Designing a minibinder against a Lactobacillaceae GNAT acetyltransferase

A lysine sits on a β-strand of this GNAT family acetyltransferase from Lactobacillaceae, just beyond a helix and a short loop. That neighborhood is the site considered here for a 65-residue minibinder.

Target sequence: MKIRPIEPKDNQPLKAIIQSAIREYGNNLPNSPYYDTVLDHLAEHYAAQDKAKYWVAEVDGELVGGAGLGPFSYPKTAEFQKLYLSPKARGHHIGHQLEITAEKAAKEFGYEKFYIETFMNYTAARGLYKHVGFKQLDQPLAKPSHSACDAWYVKDIK

Starting binder: NRYDAGTLTELEREELSMIVDALRYAKENGIDIALQERIRRRLRQYQDRFPRYFRENPERFKGLL

Predicted starting complex, target first:
Amino acid sequence: MKIRPIEPKDNQPLKAIIQSAIREYGNNLPNSPYYDTVLDHLAEHYAAQDKAKYWVAEVDGELVGGAGLGPFSYPKTAEFQKLYLSPKARGHHIGHQLEITAEKAAKEFGYEKFYIETFMNYTAARGLYKHVGFKQLDQPLAKPSHSACDAWYVKDIK
Amino acid sequence: NRYDAGTLTELEREELSMIVDALRYAKENGIDIALQERIRRRLRQYQDRFPRYFRENPERFKGLL
Repeated sequence: MKIRPIEPKDNQPLKAIIQSAIREYGNNLPNSPYYDTVLDHLAEHYAAQDKAKYWVAEVDGELVGGAGLGPFSYPKTAEFQKLYLSPKARGHHIGHQLEITAEKAAKEFGYEKFYIETFMNYTAARGLYKHVGFKQLDQPLAKPSHSACDAWYVKDIK
Repeated sequence: NRYDAGTLTELEREELSMIVDALRYAKENGIDIALQERIRRRLRQYQDRFPRYFRENPERFKGLL
């Protein structure tokens, strides 16, 4: 298992993984990540942002998912973004390793909070967030990135 | 120190590699000029912070600035 920064060659296979994962849970709703136009050029969009980064995960040389971080509108807050895994990632603790990698980078960038928007029916991911110390919120921390999301988490990483 | 910037951290090296790869790909494939210019602006910020590194590695940045 290998975690590395995203490259342009990863954009299309990763888009397929992301959209398939959202569709599996019935969350391809209006204003969800499913319709993000950045998915066609994800590597380039992250390269264009200061204090933002995206990683992909490989198992036996095959792309199996990814996650990233970018600035959120709440002060000194990074958003953990686009954590999506194909079924081939199951049983490899890849979600945990991606969160650890992104959280370390968020600290190195100088962020003080790490924030997540997700769906209530993403139970495995929500279990991970609680395990690594995130606390669930009753509402978004600020204006949400995706209004279709219905679960929110925050962690102090200072 | 900008003037002593012969040494990038591991994070900075990874970021610079991502910027260079993304910009080269976007330029070679004719991807959105506005997005290319945003990436190039980040590359120039690295050039301003690490001018010695850029002078010592001219082939890496050829055609991007």

All structures and effects described here come from a structural model and remain unverified by experiment. Mutations are always in the binder, and each mutant is compared with the parent sequence, meaning the best design so far.

1. E15K+R42K+R49K changes a glutamate in helix 1 and two arginines in helix 2. None has assignable contacts, because the starting binder has no reliable placement. The predicted effect on binding is strongly favorable, and this mutant becomes the parent sequence. Lys15 hydrogen-bonds to the target backbone at Tyr46, Gln49 and Ala52. Lys42 rests on target Ala48 and Asp50, forming a salt bridge with the latter, while Lys49 makes no lasting contact. An ammonium group suits backbone carbonyls far better than a carboxylate does, so Lys15 is a plausible anchor, though its contribution is not isolated.

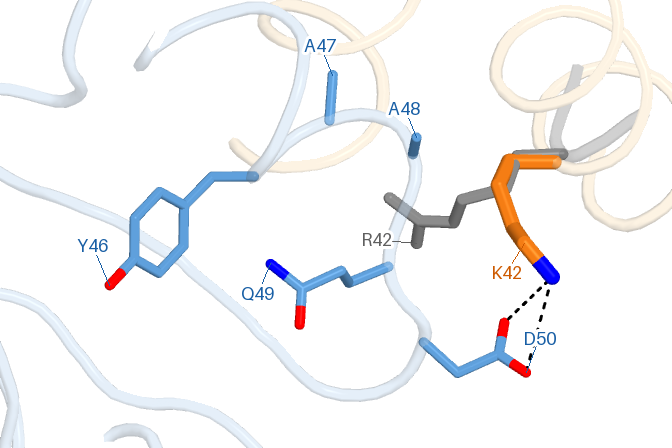
R42K near target Ala48 and Asp50, with the old side chain gray, the new one orange and target residues blue. Each close-up shows one of several predicted models, with close polar atoms joined by dashes; the text counts only contacts that most of the models share.

2. K42Q+L65F replaces the lysine paired with target Asp50 and the terminal leucine, which has no stable target contact. Predicted affinity goes up sharply, and both mutations are carried forward. Gln42 gives up the salt bridge but lies against target Ala48, Gln49 and Asp50; Phe65 stays off the interface. A neutral amide may fit this loop better, although an indirect effect of Phe65 is also possible.

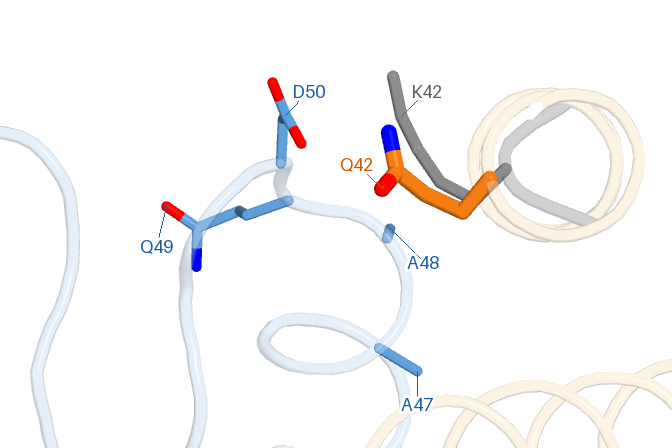
K42Q beside target Ala48, Gln49 and Asp50.

3. I19F+D21E+Y25F alters helix 1, where Ile19 grazes target Ala47, Asp21 brushes target Glu7 and Pro8, and Tyr25 rests on that proline. The computed verdict is strongly destabilizing for binding, so the parent sequence stays. The model cannot place this mutant with confidence. Extra bulk at 19, an acid reaching toward target Glu7, or the missing tyrosine hydroxyl could each be responsible.

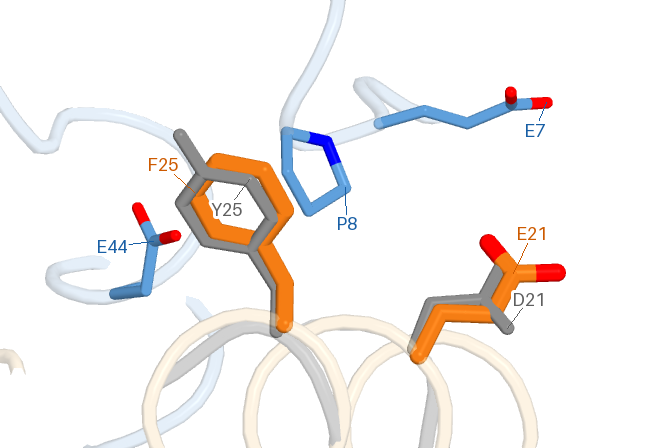
Y25F and D21E near target Glu7, Pro8 and Glu44.

4. I31V+R38K shortens the loop isoleucine that meets target His41 and the helix 2 arginine lying on target Ala48. Calculations indicate that the pair heavily disfavors complex formation, and it is dropped. The binder shifts position, and neither new residue keeps a consistent contact. Both substitutions are conservative, which suggests that reach or shape matters at one or both positions.

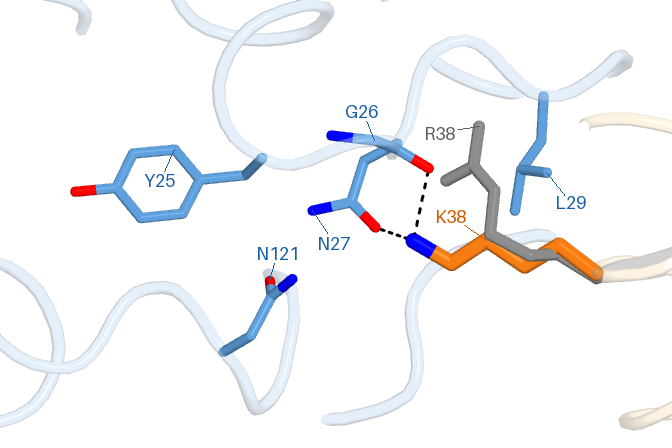
R38K, with the old binder superimposed on the new pose, near target Tyr25, Gly26, Asn27, Leu29 and Asn121.

5. K15E+Q42R+R60E changes the lysine bonded to the target backbone, the glutamine on the target's Ala48–Asp50 stretch, and a loop arginine outside the interface. This mutant will presumably bind much more weakly than the parent sequence, which is retained. No dependable pose emerges. Positions 15 and 42 revert to their starting residues, and Glu15 cannot donate the hydrogen bonds that lysine supplies, a likely part of the loss.

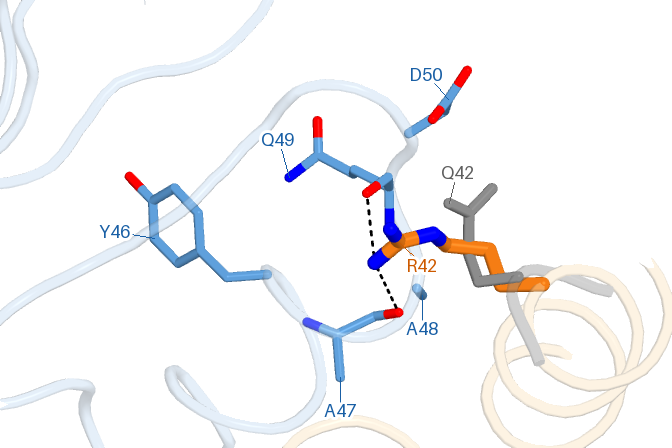
Q42R alongside target residues Tyr46 through Asp50.

6. T9Y+L11H+L35H replaces a noncontacting loop threonine and two leucines. Leu11 nestles among target Lys53, Ala105, Glu108 and Phe109, and Leu35 lies against target Glu44 and His45. The modelled effect on binding is highly unfavorable, and the mutations are discarded. The binder's placement becomes uncertain. A flat, polar imidazole is probably a poor substitute for leucine against an aromatic ring or the aliphatic stems of charged residues.

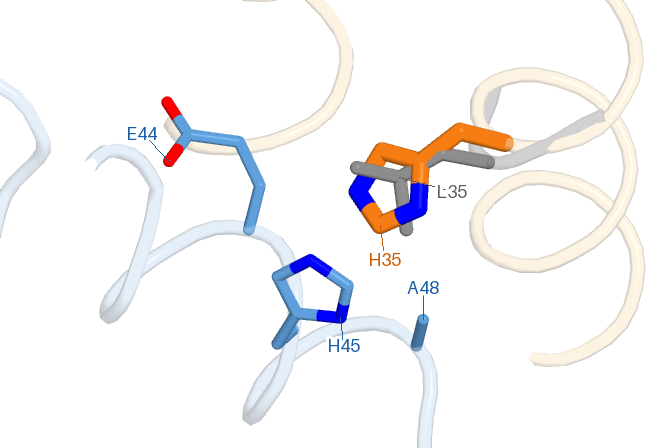
L35H, overlaid on the parent pose, with target Glu44, His45 and Ala48.

7. Y25D+I39E puts acids in place of the ring on target Pro8 and the helix 2 isoleucine spanning target Glu44 and Ala48. Computed affinity falls steeply, leaving the parent sequence unchanged. There is no trustworthy pose to inspect. The pair removes nonpolar surface and adds negative charge near target Glu7 and Glu44, so both lost packing and repulsion are plausible.

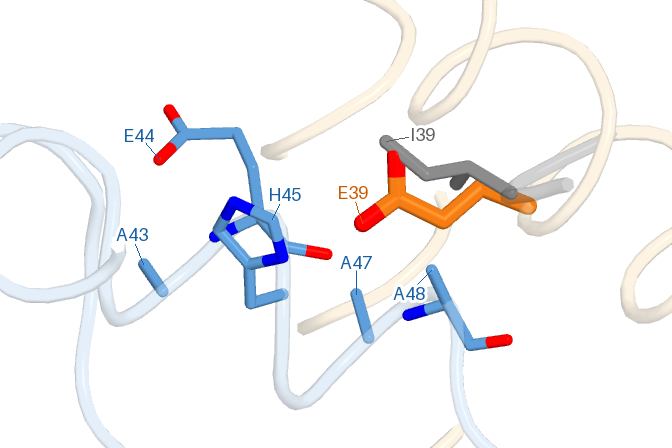
I39E, overlaid on the parent pose, with target Glu44, Ala47 and Ala48.

8. Y25F+I39Q+Q42K revisits Tyr25 on target Pro8, Ile39 on target Glu44 and Ala48, and Gln42 by the target loop. The model judges it severely destabilizing for binding, and it is set aside. Docking is again unresolved. Lys42 is compatible with a defined pose in mutant 1, so suspicion falls more on the polar Gln39 or on Phe25, which also appears in mutant 3.

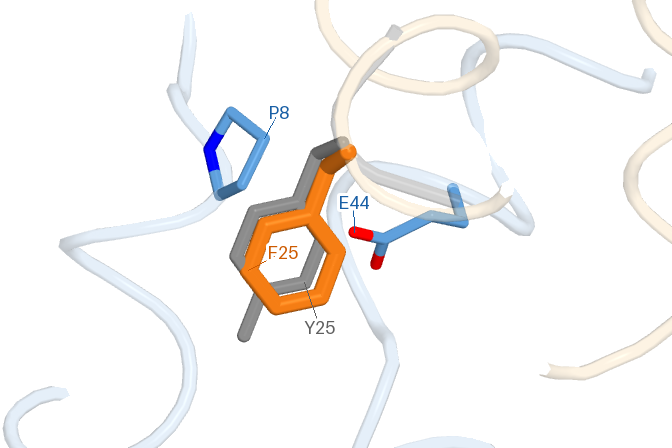
Y25F, overlaid on the parent pose, with target Pro8 and Glu44.

9. A22N+I39V changes one residue on each helix, both touching target Glu44, with Ile39 also reaching target Ala48. By calculation, complex formation is strongly disfavored, and the parent sequence stands. No convincing arrangement is found. Asparagine may crowd a space sized for alanine, while valine may leave a gap against the target helix.

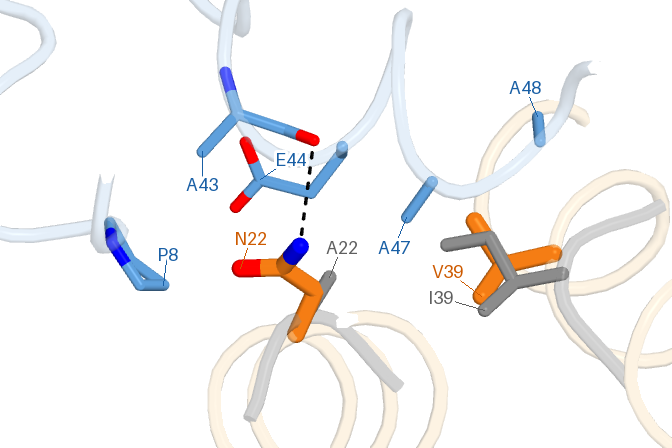
A22N and I39V near target Pro8, Glu44 and Ala48.

10. K15I+Q42R replaces the side chain donating hydrogen bonds to target Tyr46, Gln49 and Ala52, and the glutamine on target Ala48 through Asp50. Binding is expected to be far weaker than in the parent sequence, so neither mutation is kept. Ile15 now touches target Phe109. Arg42 preserves the glutamine's packing and adds backbone hydrogen bonds to target Ala47 and Gln49. Those gains evidently do not compensate, which points to the lost Lys15 bonds, although Arg42 may carry its own cost.

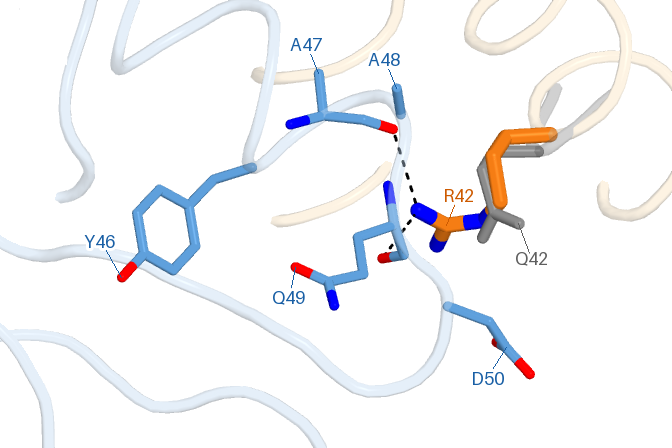
Q42R with target Ala47, Ala48, Gln49 and Asp50.

11. E14V+K15S changes Glu14, which lies on target Pro5 and forms a salt bridge with target Lys53, along with the backbone-bonding Lys15. The prediction for binding is very unfavorable, and the pair is not adopted. The mutant lacks a well-defined pose. Valine cannot form the salt bridge, and serine is probably too short to reach the carbonyls, so two neighboring polar links likely go together.

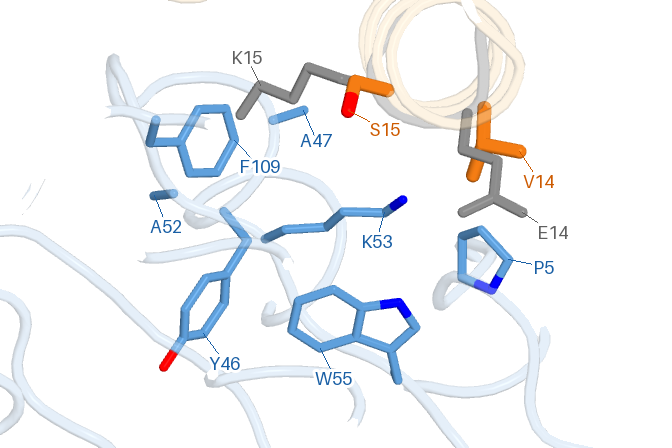
K15S and E14V, overlaid on the parent pose, with target Pro5, Tyr46, Ala52 and Lys53.

12. I31V+L35W+Q42M alters the residues covering target His41, Glu44 and His45, and Ala48 through Asp50, respectively. Modelled affinity drops greatly, and the parent sequence remains. The model settles on no clear placement. Tryptophan may be too bulky for the leucine's position, but the shorter Val31 or the loss of the amide at 42 could also contribute.

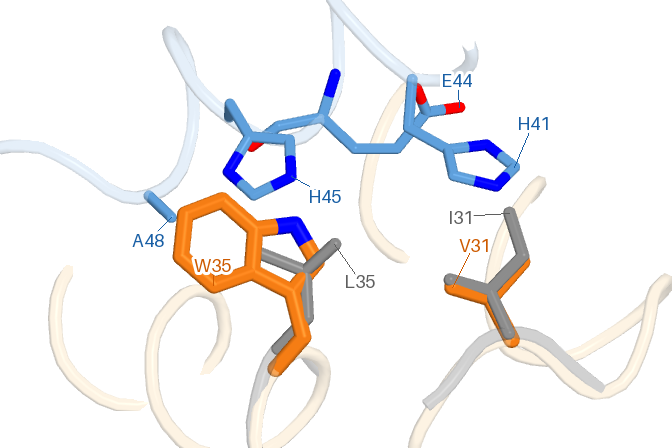
L35W and I31V, overlaid on the parent pose, with target His41, Glu44 and His45.

13. E14D+M18E shortens the acid paired with target Lys53 and replaces the methionine lying among target Pro5, Tyr46 and Lys53. The predicted verdict is destabilizing for binding, a clear but not drastic loss, and the mutant is not kept. Asp14 only grazes target Lys53. Glu18 takes over the salt bridge and still meets target Pro5, but loses target Tyr46. Relocating the ion pair apparently fails to repay the lost packing.

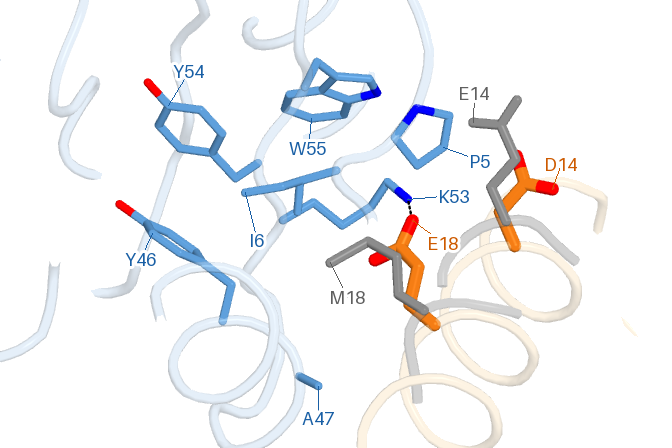
M18E and E14D near target Pro5, Tyr46 and Lys53.

14. E14F+I31N+I39W replaces the partner of target Lys53, the isoleucine on target His41, and the isoleucine on target Glu44 and Ala48. The calculations weigh heavily against complex formation, so the parent sequence is kept. No pose can be assigned reliably. A lost salt bridge, a more polar loop residue and an oversized ring against the target helix are all reasonable explanations.

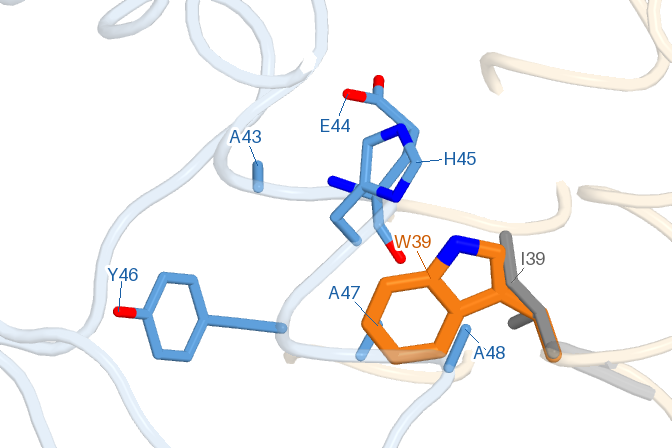
I39W, overlaid on the parent pose, with target residues Ala43 through Ala48.

15. E14R+I31V reverses the charge facing target Lys53 and trims the side chain on target His41. This mutant should, by prediction, bind far more weakly than the parent sequence, and it is passed over. Its position on the target is undetermined. Arg14 would likely repel the lysine, though Val31, also present in mutants 4 and 12, may share the blame.

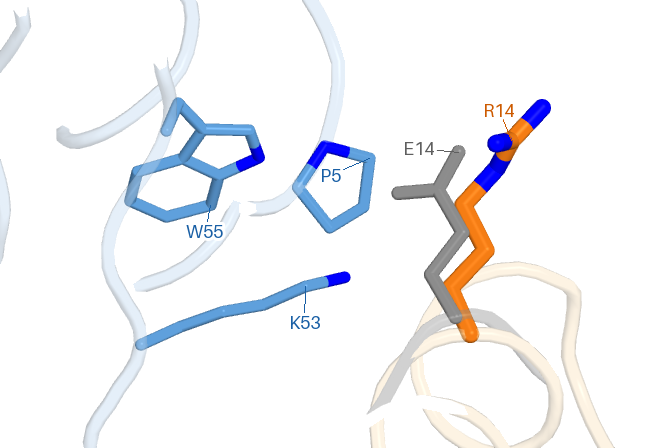
E14R near target Pro5, Lys53 and Trp55.

16. M18F+R38Y+Q42E changes Met18, set among target Pro5, Tyr46 and Lys53, plus Arg38 on target Ala48 and Gln42 on target Ala48 through Asp50. The computed effect on binding is sharply unfavorable, and the parent sequence holds. No credible pose results. Rigid rings may fit poorly where flexible chains lie, and Glu42 would put an acid beside target Asp50.

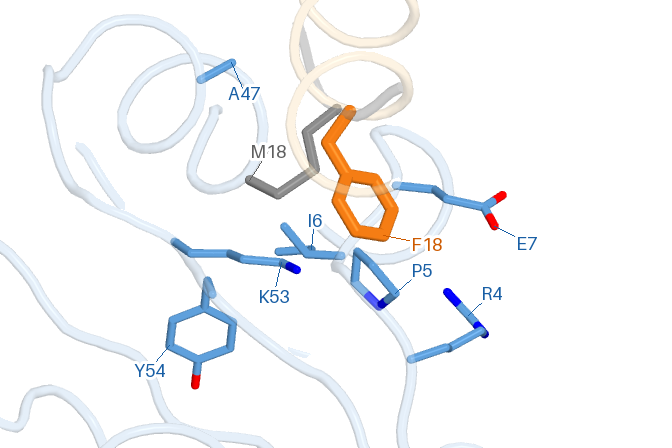
M18F, overlaid on the parent pose, with target Pro5, Ala47 and Lys53.

The best design overall is mutant 2, carrying E15K+R42Q+R49K+L65F relative to the start. It has a confidently modelled interface and is predicted to bind far better than the starting binder.

Final sequence: NRYDAGTLTELEREKLSMIVDALRYAKENGIDIALQERIRRQLRQYQDKFPRYFRENPERFKGLF

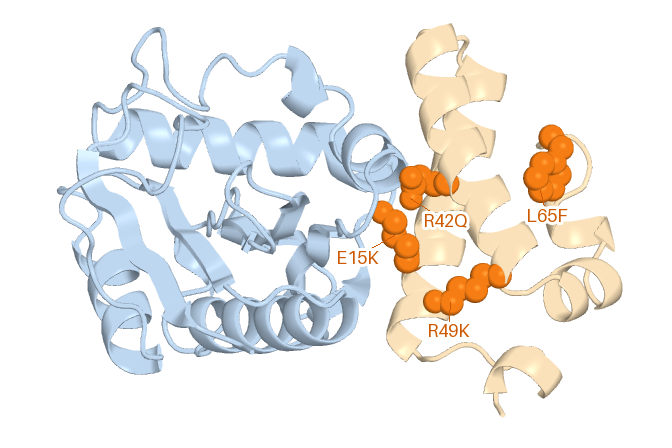
The whole final complex, with the target pale blue, the binder pale orange and side chains that differ from the start as orange spheres.

On binder helix 1, the predictions favor a long hydrogen-bond donor, Lys15, directed at the backbone of target Tyr46, Gln49 and Ala52, and an acid long enough to reach target Lys53, Glu14. Around these they favor Leu11 against target Phe109, flexible Met18 between target Pro5 and Tyr46, small Ala22 at target Glu44, and Tyr25 on target Pro8.

Along the target helix, they favor medium-sized aliphatic side chains: binder Ile31 on target His41, Leu35 on target Glu44 and His45, and Ile39 on target Glu44 and Ala48. Binder Arg38 covers target Ala48, and neutral Gln42 meets the loop that follows.

The predictions argue against removing the charges at binder positions 14 and 15, bringing acids near target Glu44 or Asp50, and making the aliphatic contacts shorter, polar or aromatic. Every mutant combines several changes, so these preferences are inferences for any single position.